# Reshaping a nanobody against a GntR-type protein

The target is an HTH gntR-type domain-containing protein from Bacillaceae.

Target sequence: MEKDNLNRDQLYLYEEIMTGLMHYIKSNGLKEGDRIPTEKELGDLFKASRISIRRAIKELVDEGTLTIVRGKGTFVSAPRKEIHLLDLQGFTEGLTTENDTITKDIISIQKIKSNPDLDKIFNSRYKEYIELVRKVYRNDQALSVDYAYLPVDLYPGIEEKITPESSTFAIIHDEYAVKFKRVRKNLEFVYPDEELQTHLKVNNFNLLVLVDKVIYGEQDLPVHYSKYYLIAERVQLRLEHIINPE

Starting nanobody, numbered sequentially rather than by an antibody scheme: EVQLVESGGGVVQPGGSLRLSCAASGFPFKYIGMYWYRQAAGIERELIASITATGGADYVDSVKGRFTISRDNSENTMYLQMNSLRAEDTGLYYCAKRSSDSVPGGGGGLSKNAVWGQGTLVTVSS

This is the structural model for those sequences.
Amino acid sequence: MEKDNLNRDQLYLYEEIMTGLMHYIKSNGLKEGDRIPTEKELGDLFKASRISIRRAIKELVDEGTLTIVRGKGTFVSAPRKEIHLLDLQGFTEGLTTENDTITKDIISIQKIKSNPDLDKIFNSRYKEYIELVRKVYRNDQALSVDYAYLPVDLYPGIEEKITPESSTFAIIHDEYAVKFKRVRKNLEFVYPDEELQTHLKVNNFNLLVLVDKVIYGEQDLPVHYSKYYLIAERVQLRLEHIINPE
Amino acid sequence: EVQLVESGGGVVQPGGSLRLSCAASGFPFKYIGMYWYRQAAGIERELIASITATGGADYVDSVKGRFTISRDNSENTMYLQMNSLRAEDTGLYYCAKRSSDSVPGGGGGLSKNAVWGQGTLVTVSS
């Protein structure tokens, strides 16, 4: 029995409603924190049952596009940002898209002396580093805090060339001629300390992804080290590898 | 030598205001993010505000809207404007920066790896 009494010209499948609601959000310039119309209003707008509207909203909530606040309504969330683990470009260059505004703030730039952890990473080759600490925003929301360690001997004067808008990888490539040959990334899941909680505007229950990255140059010598702390609920990690290249 | 010297503490009634200063020397202040901590009696120091090298400010919820952190790079000085003070704001206030000897990426937390001033006492009482 496949017969039903519904007027198909007046009804949407919940998947079509999801698509229409995404379009409505974009067309009306709704941003994170903006309230969407009520289920009744959306039913009238899409000429759909409240059951179909509720299902579409639930699916968008489950995927992180919307957030329900009981007693107050349904609000636009930012979708998770794709972090491409095999991407060869700099971290922030890989983040920029037409629909996202990526901005950076320099927390600090400091010359530091080596320590046992840096000695282990750089095989005790260098005595001093520029520590560059940056906060990265997506659409005015904190996304990450990055700690980069740049041997002074490899990059003399680099601290004077760094601005919030600049790409550290581009500066290294264009002005220092250090070649990147191999990258090692280790990922961990950690909870933020008080510094990270303040910078990222998260609490001690929010999970972070820590990406620990070492870049090797000529003769497999370490030439760059960084740690990125990503707010886990705002990202998804993507790895794409071509199988069987010709 | 790195030095951080706080000043501006004192006794004030609830609802009052104070402005704290942190005079910095011995490092290139304009490139360094700075922090305010406070410590009430019998409690560990807590981070309450931070300011980036370029002036971006962040606050914990308990002081947001009442306290304003700022910096004057020409005077190598950081400030904390405290308004609408409450009894629970009583404590010793410290300015801080990350130590140049700290573990990469903060592995032990800022409070364990910071350079501190001597503190300035704020007392909010009627």
């Amino acid at each position: 029995m496949e017969k039903d009494n519904l007027n198909r010209d007046q009804l949407y499948l919940y998947e079509e409603i999801m698509t229409g609601l995404m379009h409505y959000i974009k067309s009306n310039g709704l941003k994170e924190g903006d309230r969407i119309p009520t289920e009744k209003e959306l039913g009238d707008l899409f000429k759909a049952s409240r059951i179909s509207i509720r299902r579409a909203i639930k699916e968008l909530v489950d995927e992180g596009t919307l957030t329900i606040v009981r007693g107050k309504g349904t609000f636009v969330s930012a979708p998770r940002k794709e972090i491409h683990l095999l991407d060869l470009q700099g971290f922030t260059e890989g983040l920029t898209t037409e629909n996202d505004t990526i901005t950076k703030d320099i927390i600090s730039i400091q010359k530091i002396k080596s320590n046992p952890d840096l000695d282990k990473i750089f095989n005790s080759r260098y005595k001093e580093y520029i520590e560059l600490v940056r906060k990265v925003y997506r659409n005015d929301q904190a996304l990450s805090v990055d700690y980069a360690y740049l041997p002074v001997d490899l990059y003399p004067g680099i601290e004077e060339k760094i601005t919030p808008e600049s790409s550290t990888f581009a500066i290294i490539h264009d002005e220092y001629a250090v070649k990147f040959k191999r990258v090692r990334k280790n990922l961990e899941f950690v909870y933020p300390d008080e510094e990270l909680q303040t910078h990222l505007k998260v609490n001690n229950f929010n999970l972070l992804v820590l990406v620990d990255k070492v870049i090797y140059g000529e003769q497999d010598l370490p030439v760059h080290y960084s740690k990125y702390y990503l707010i886990a609920e705002r990202v998804q990690l993507r790895l794409e590898h071509i199988i069987n290249p010709e | 030598e790195v030095q951080l010297v706080e000043s501006g503490g004192g006794v004030v009634q609830p609802g009052g205001s104070l402005r704290l200063s942190c005079a910095a020397s011995g490092f290139p202040f304009k490139y360094i993010g700075m922090y305010w901590y406070r410590q009430a009696a019998g409690i560990e120091r807590e981070l309450i505000a931070s300011i980036t090298a370029t002036g971006g400010a962040d606050y914990v919820d308990s002081v947001k809207g009442r306290f304003t952190i700022s910096r004057d790079n020409s005077e190598n000085t950081m400030y904390l404007q405290m308004n609408s003070l409450r009894a629970e704001d009583t404590g010793l206030y410290y300015c801080a920066k990350r130590s140049s000897d700290s573990v990469p990426g903060g592995g032990g937390g800022l409070s364990k790896n910071a350079v501190w001033g001597q503190g300035t006492l704020v007392t909010v009482s009627s």

All structures and binding outcomes here are computer predictions, not measurements.

## The CDR3 tip and CDR1

Round 1: What does P104→R, at the tip of the binder's CDR3 loop, do?

Result: The design is predicted to bind better and becomes the baseline. Proline rests against target N115, D117, L118 and Y149. Arginine trades that packing for a backbone hydrogen bond to N115 and brings its positive charge near the target's similarly charged K227. Hydrogen bonds come and go elsewhere, and the contacts do not clearly explain the gain.

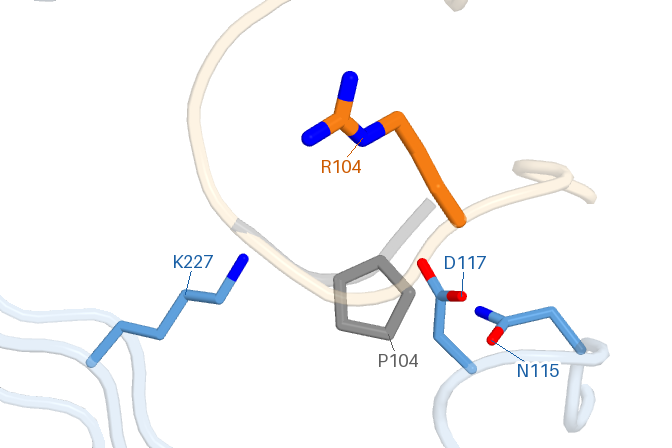
P104→R, with the old binder laid onto the new pose, the old side chain gray, the new one orange and target N115, D117 and K227 blue. Here and below, any dashes link polar atoms that lie close in one sampled model; only those that persist from model to model count as bonds in the text.

Round 2: How does Y31→R in CDR1 fare?

Result: It is superior by the score, so the baseline now carries R31 and R104. Both residues touch the target's strand residue I109 and pair with its backbone. Arginine adds a salt bridge to E160 on a target helix, which may contribute to the gain.

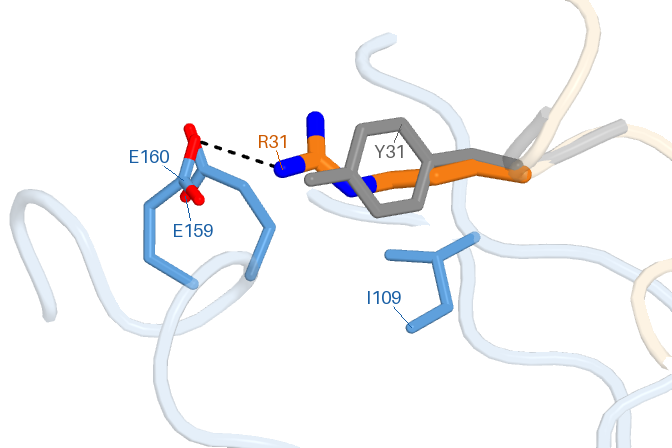
Y31→R beside target I109, E159 and E160.

## Along CDR3

Round 3: What happens with R98→N, early in CDR3?

Result: Predicted binding is far worse. Arginine forms salt bridges with target E131 and E195, and its backbone hydrogen bonds to Q110. The short, neutral asparagine only grazes Q110, suggesting that this acidic patch needs a long, positive side chain.

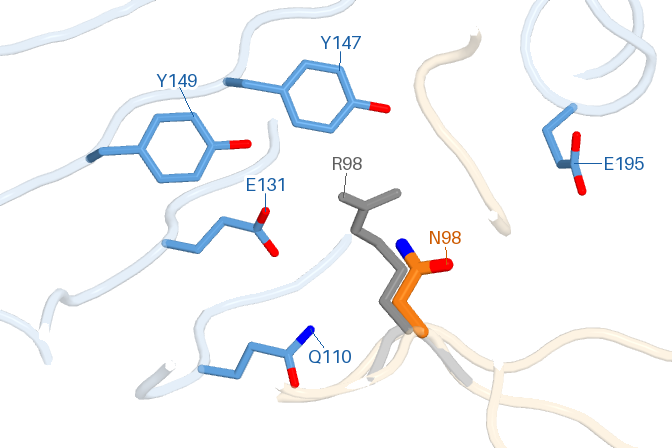
R98→N among target Q110, E131, Y147, Y149 and E195.

Round 4: What comes of pairing S100→Y with G105→R?

Result: The pair is far inferior by the score. Binder S100 touches target Q110 and pairs with the backbone of K113, whereas tyrosine lies against target I112 and Y149. Binder position 105 exchanges faint contacts with target D117 and K227 for one with E188. The whole pose shifts, perhaps to accommodate the bulk, but neither swap can be blamed alone.

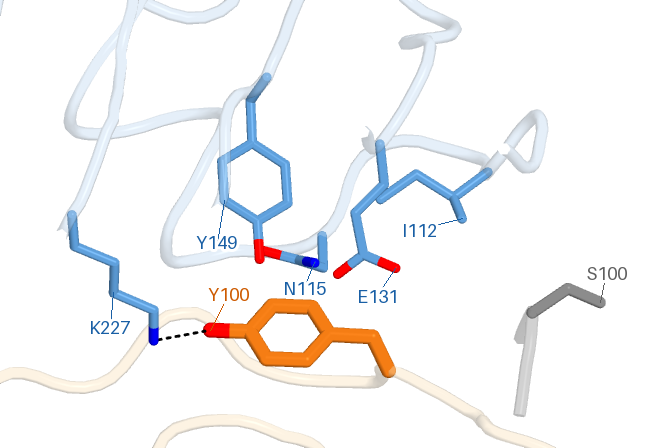
S100→Y near target I112, E131 and Y149, with the old binder laid onto the new pose.

Round 5: And D101→Y, also in CDR3?

Result: This design is predicted to bind far worse. Aspartate makes a salt bridge with target K113, while tyrosine merely brushes N115. The binder's neighbouring S100 also loses its hold on target Q110 and K113, so the charge pair may steady this whole stretch.

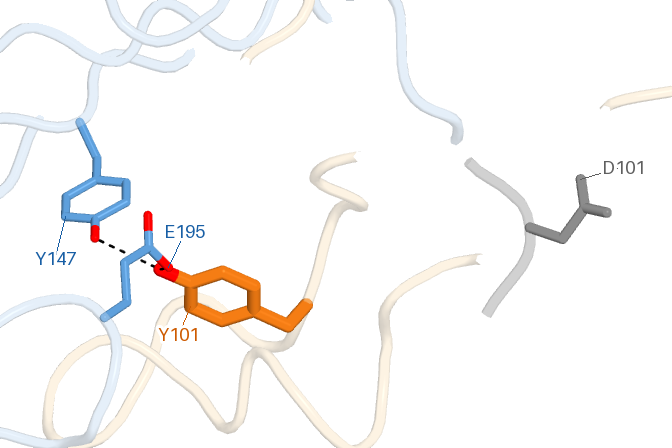
D101→Y in overlaid binders, with target Y147 and E195.

Round 6: Does G106→A, in the loop's run of glycines, matter?

Result: The score is about the same, and the baseline keeps glycine. A backbone hydrogen bond to target Y149 gives way to packing against that ring and a backbone bond to target K227. There seems to be room for a methyl group, with no net benefit.

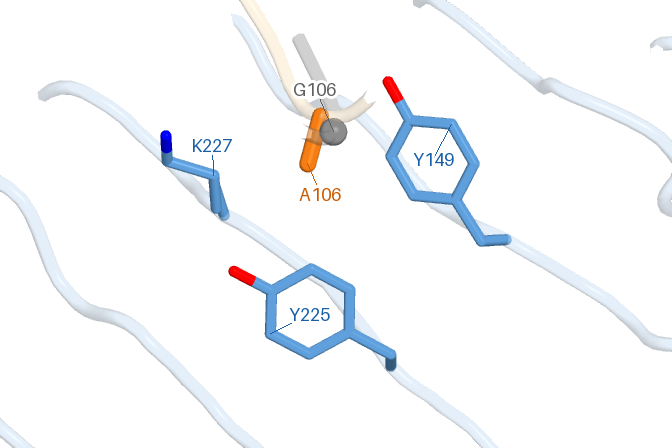
G106→A beside target Y149, Y225 and K227.

Round 7: How do G109→N and L110→P fare together, late in CDR3?

Result: By the score, they are far inferior to the baseline. The backbones of binder G109 and L110 hydrogen bond to target D193 and E195 respectively, and the leucine leans on E195. Neither replacement keeps a stable contact. Proline restricts the backbone and lacks an amide hydrogen, but losing glycine's flexibility could matter too.

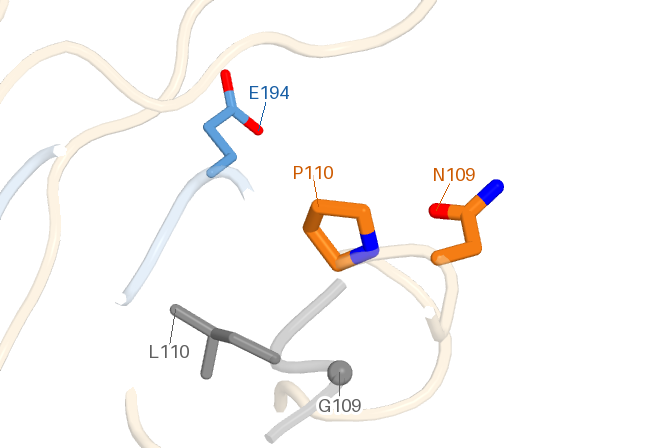
G109→N and L110→P in overlaid binders, near target E194.

## The loops facing the target's strands

Round 8: What does R31→K do in CDR1?

Result: Predicted binding is essentially unchanged, and R31 stays. Lysine preserves the backbone pairing with target I109 and the salt bridge to E160, though it gives up packing against I109. Either positive side chain appears to suit this spot.

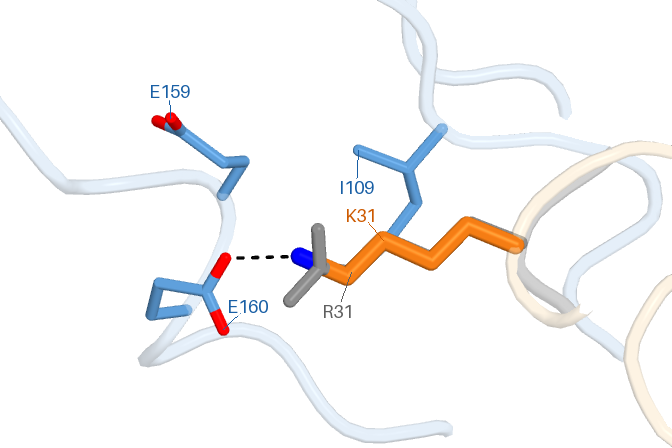
R31→K beside target I109, E159 and E160.

Round 9: What about S100→V with G105→Y in CDR3?

Result: The combination is predicted to bind worse. Valine settles against target I112 and E131, abandoning serine's contact with Q110 and backbone bond to K113. Tyrosine, like the glycine before it, only skims the target, now at V190, K227 and Y229. New hydrogen bonds from binder S102 and V103 to target D117 apparently fail to compensate, and the two swaps' effects cannot be separated.

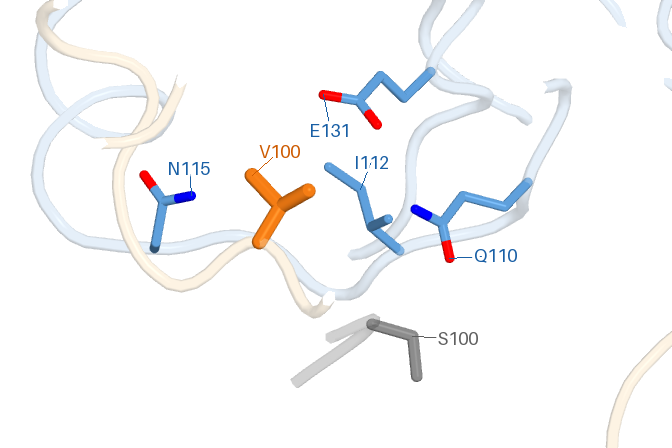
S100→V in overlaid binders, with target Q110, I112, N115 and E131.

Round 10: How does CDR3 respond to S99→Y?

Result: The variant is inferior by the score. Serine lightly touches target Q110 and I112, and tyrosine finds no lasting partner. Binder K97, R98 and S100 all lose contacts with Q110, although CDR2 gains hydrogen bonds. The large ring probably disturbs how its neighbours sit.

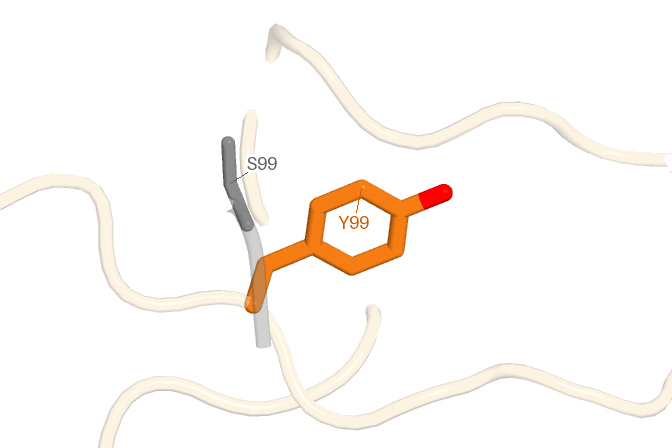
S99→Y, with no target residue close enough to be drawn.

Round 11: What follows from T54→V in CDR2?

Result: Binding is predicted to be worse. Threonine hydrogen bonds to target D105, while valine simply rests against it. The side chains are similar in shape, with a methyl replacing a hydroxyl, so the likely cost is depriving the aspartate of a polar partner.

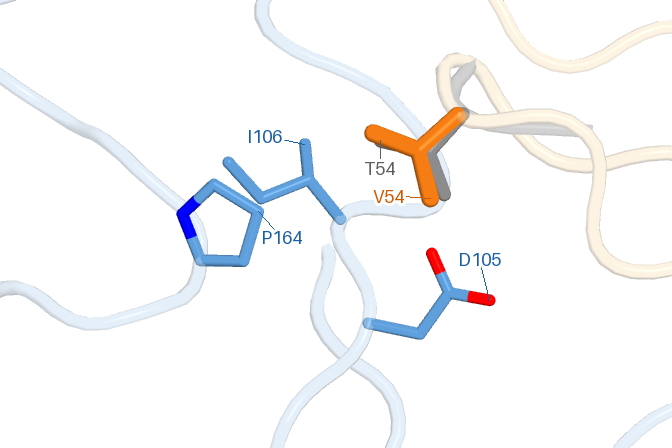
T54→V beside target D105, I106 and P164.

Round 12: What if I32→T in CDR1 comes with R104→Y in CDR3?

Result: Together they are inferior by the score. Isoleucine's packing against target Q110 is replaced by threonine's glancing contacts with I107 and S108. Binder R104 only brushes target N115 and D117 in this baseline, and tyrosine brushes D117 alone. Binder S100 also leaves Q110, so looser packing there is a plausible cause, though neither swap is tested separately.

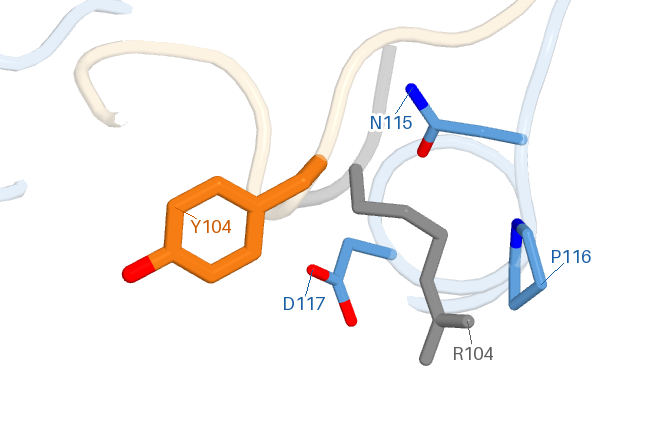
R104→Y near target N115, P116 and D117.

## CDR3 and the neighbouring loops

Round 13: What is the effect of L110→N in CDR3?

Result: The design is predicted to bind far worse. Leucine's packing and backbone hydrogen bond with target E195 both disappear, and asparagine holds no steady contact. Binder S100 lets go of target Q110 and K113, while binder V103 gains packing. With round 7, this suggests that leucine helps seat the loop against the target helix.

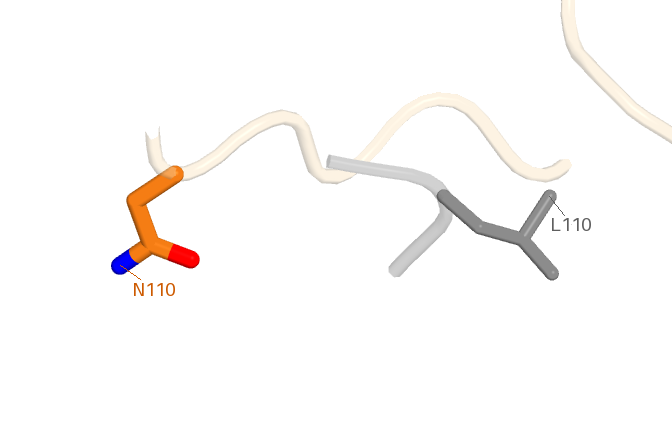
L110→N in overlaid binders, with no target residue near enough to draw.

Round 14: How do R31→L in CDR1 and D101→G in CDR3 combine?

Result: The score places them far below the baseline. Leucine keeps the backbone pairing with target I109 but loses arginine's packing there and its salt bridge to E160. Glycine loses the bridge to target K113, and binder S100 again detaches. The echo of round 5 suggests a role for D101, without isolating it here.

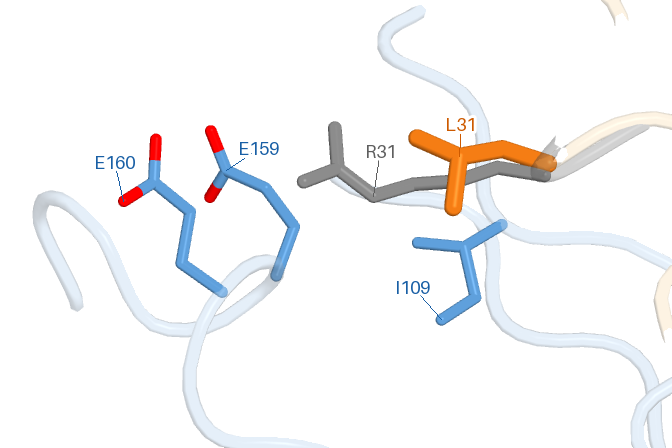
R31→L beside target I109, E159 and E160.

Round 15: What does G105→H do in CDR3?

Result: It is predicted to bind worse. Where glycine hardly meets target D117 and K227, histidine packs against D117 and hydrogen bonds to it. Binder R104 also gains a salt bridge to target D193, while binder S100 loses its packing against Q110. These mostly added contacts do not explain the outcome, though a ring may be awkward for the loop to accommodate.

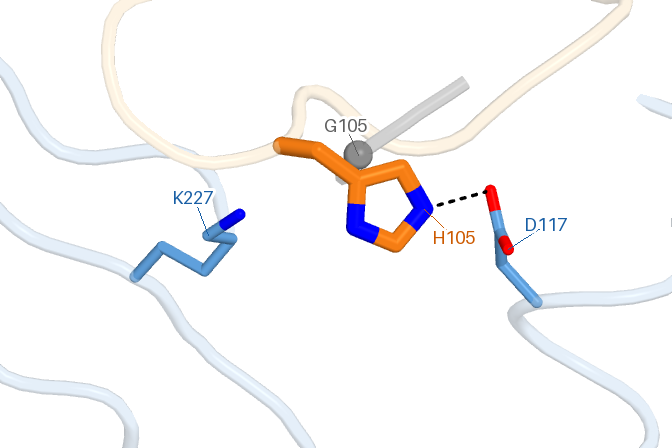
G105→H in overlaid binders, with target D117 and K227.

Round 16: What happens when R31→Y in CDR1 accompanies T52→S in CDR2?

Result: The pair is about level by the score, and the baseline stands. Tyrosine retains the contacts with target I109 but has no salt bridge to E160. Serine keeps threonine's hydrogen bond to target D105 and packing against I107, losing the packing against D105. Given round 2, either serine offsets a cost or the salt bridge matters little in this setting.

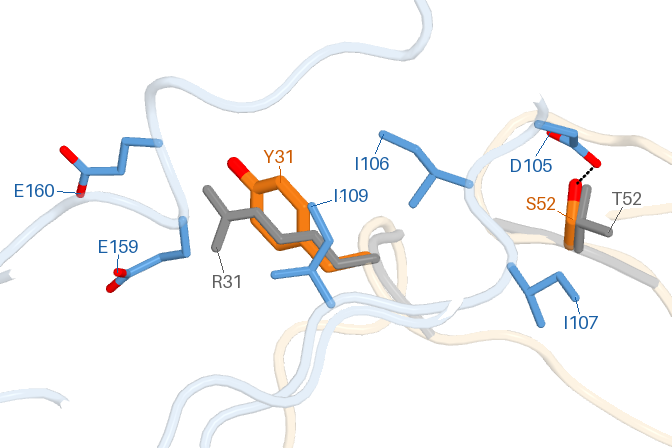
R31→Y and T52→S with target D105, I107, I109 and E160.

Round 17: How does T52→F in CDR2 fare with G105→S in CDR3?

Result: This design is predicted to bind better, and both swaps enter the baseline. Phenylalanine gives up the hydrogen bond to target D105 but still lies against D105 and I107, and extends to K135 and H199. Serine replaces glycine's faint contacts with a hydrogen bond to target N115, backbone bonds to D117 and K227, and packing against Y149. Target H199 also loses binder Y35 and gains a hydrogen bond from binder D58. The broader ring, the small polar side chain or both could account for the gain.

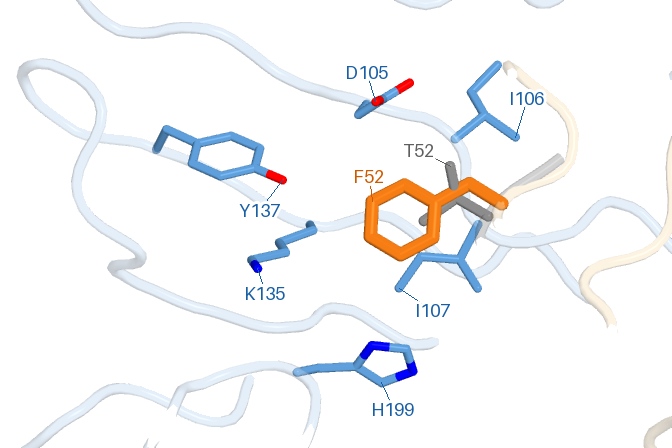
T52→F among target D105, I107, K135, Y137 and H199.

## The whole interface

The best design carries Y31→R, T52→F, P104→R and G105→S. It is far superior to the start by the score, and its interface is predicted with confidence.

Final sequence: EVQLVESGGGVVQPGGSLRLSCAASGFPFKRIGMYWYRQAAGIERELIASIFATGGADYVDSVKGRFTISRDNSENTMYLQMNSLRAEDTGLYYCAKRSSDSVRSGGGGLSKNAVWGQGTLVTVSS

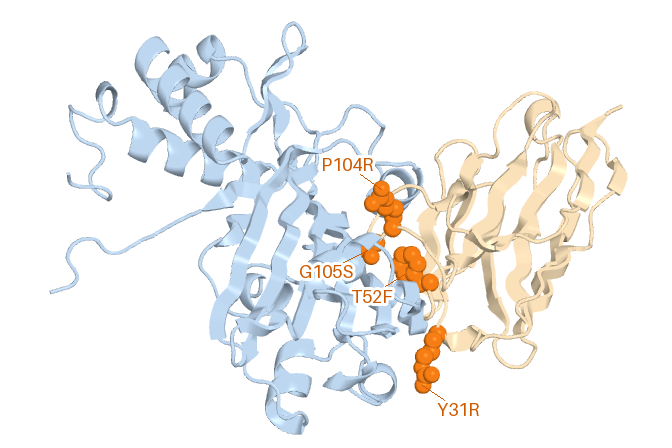
The final complex, with the target pale blue, the binder pale orange and side chains that differ from the start as orange spheres.

The predictions favor a binder that pairs its backbone with the target's strand, using positions 31, 33 and 53 against target I106, I107 and I109, and position 100 against target K113. In CDR3, they favor a long positive side chain at 98 for target E131 and E195, an acidic one at 101 for K113, and leucine at 110 against E195. A hydroxyl at binder position 54 suits target D105.

Elsewhere on the binder, arginine and lysine do about equally well at 31, although the final model lacks the salt bridge to target E160. Arginine is preferred to proline at 104 and ends up bridging to target D117. Phenylalanine at 52 and serine at 105 are favored as a pair.

The predictions argue against removing the binder's charges at 98 and 101, or replacing its L110 with asparagine or proline. Every design with a bulkier residue at 99 or 100, or a large one at 105, is inferior by the score, so these positions appear best kept small.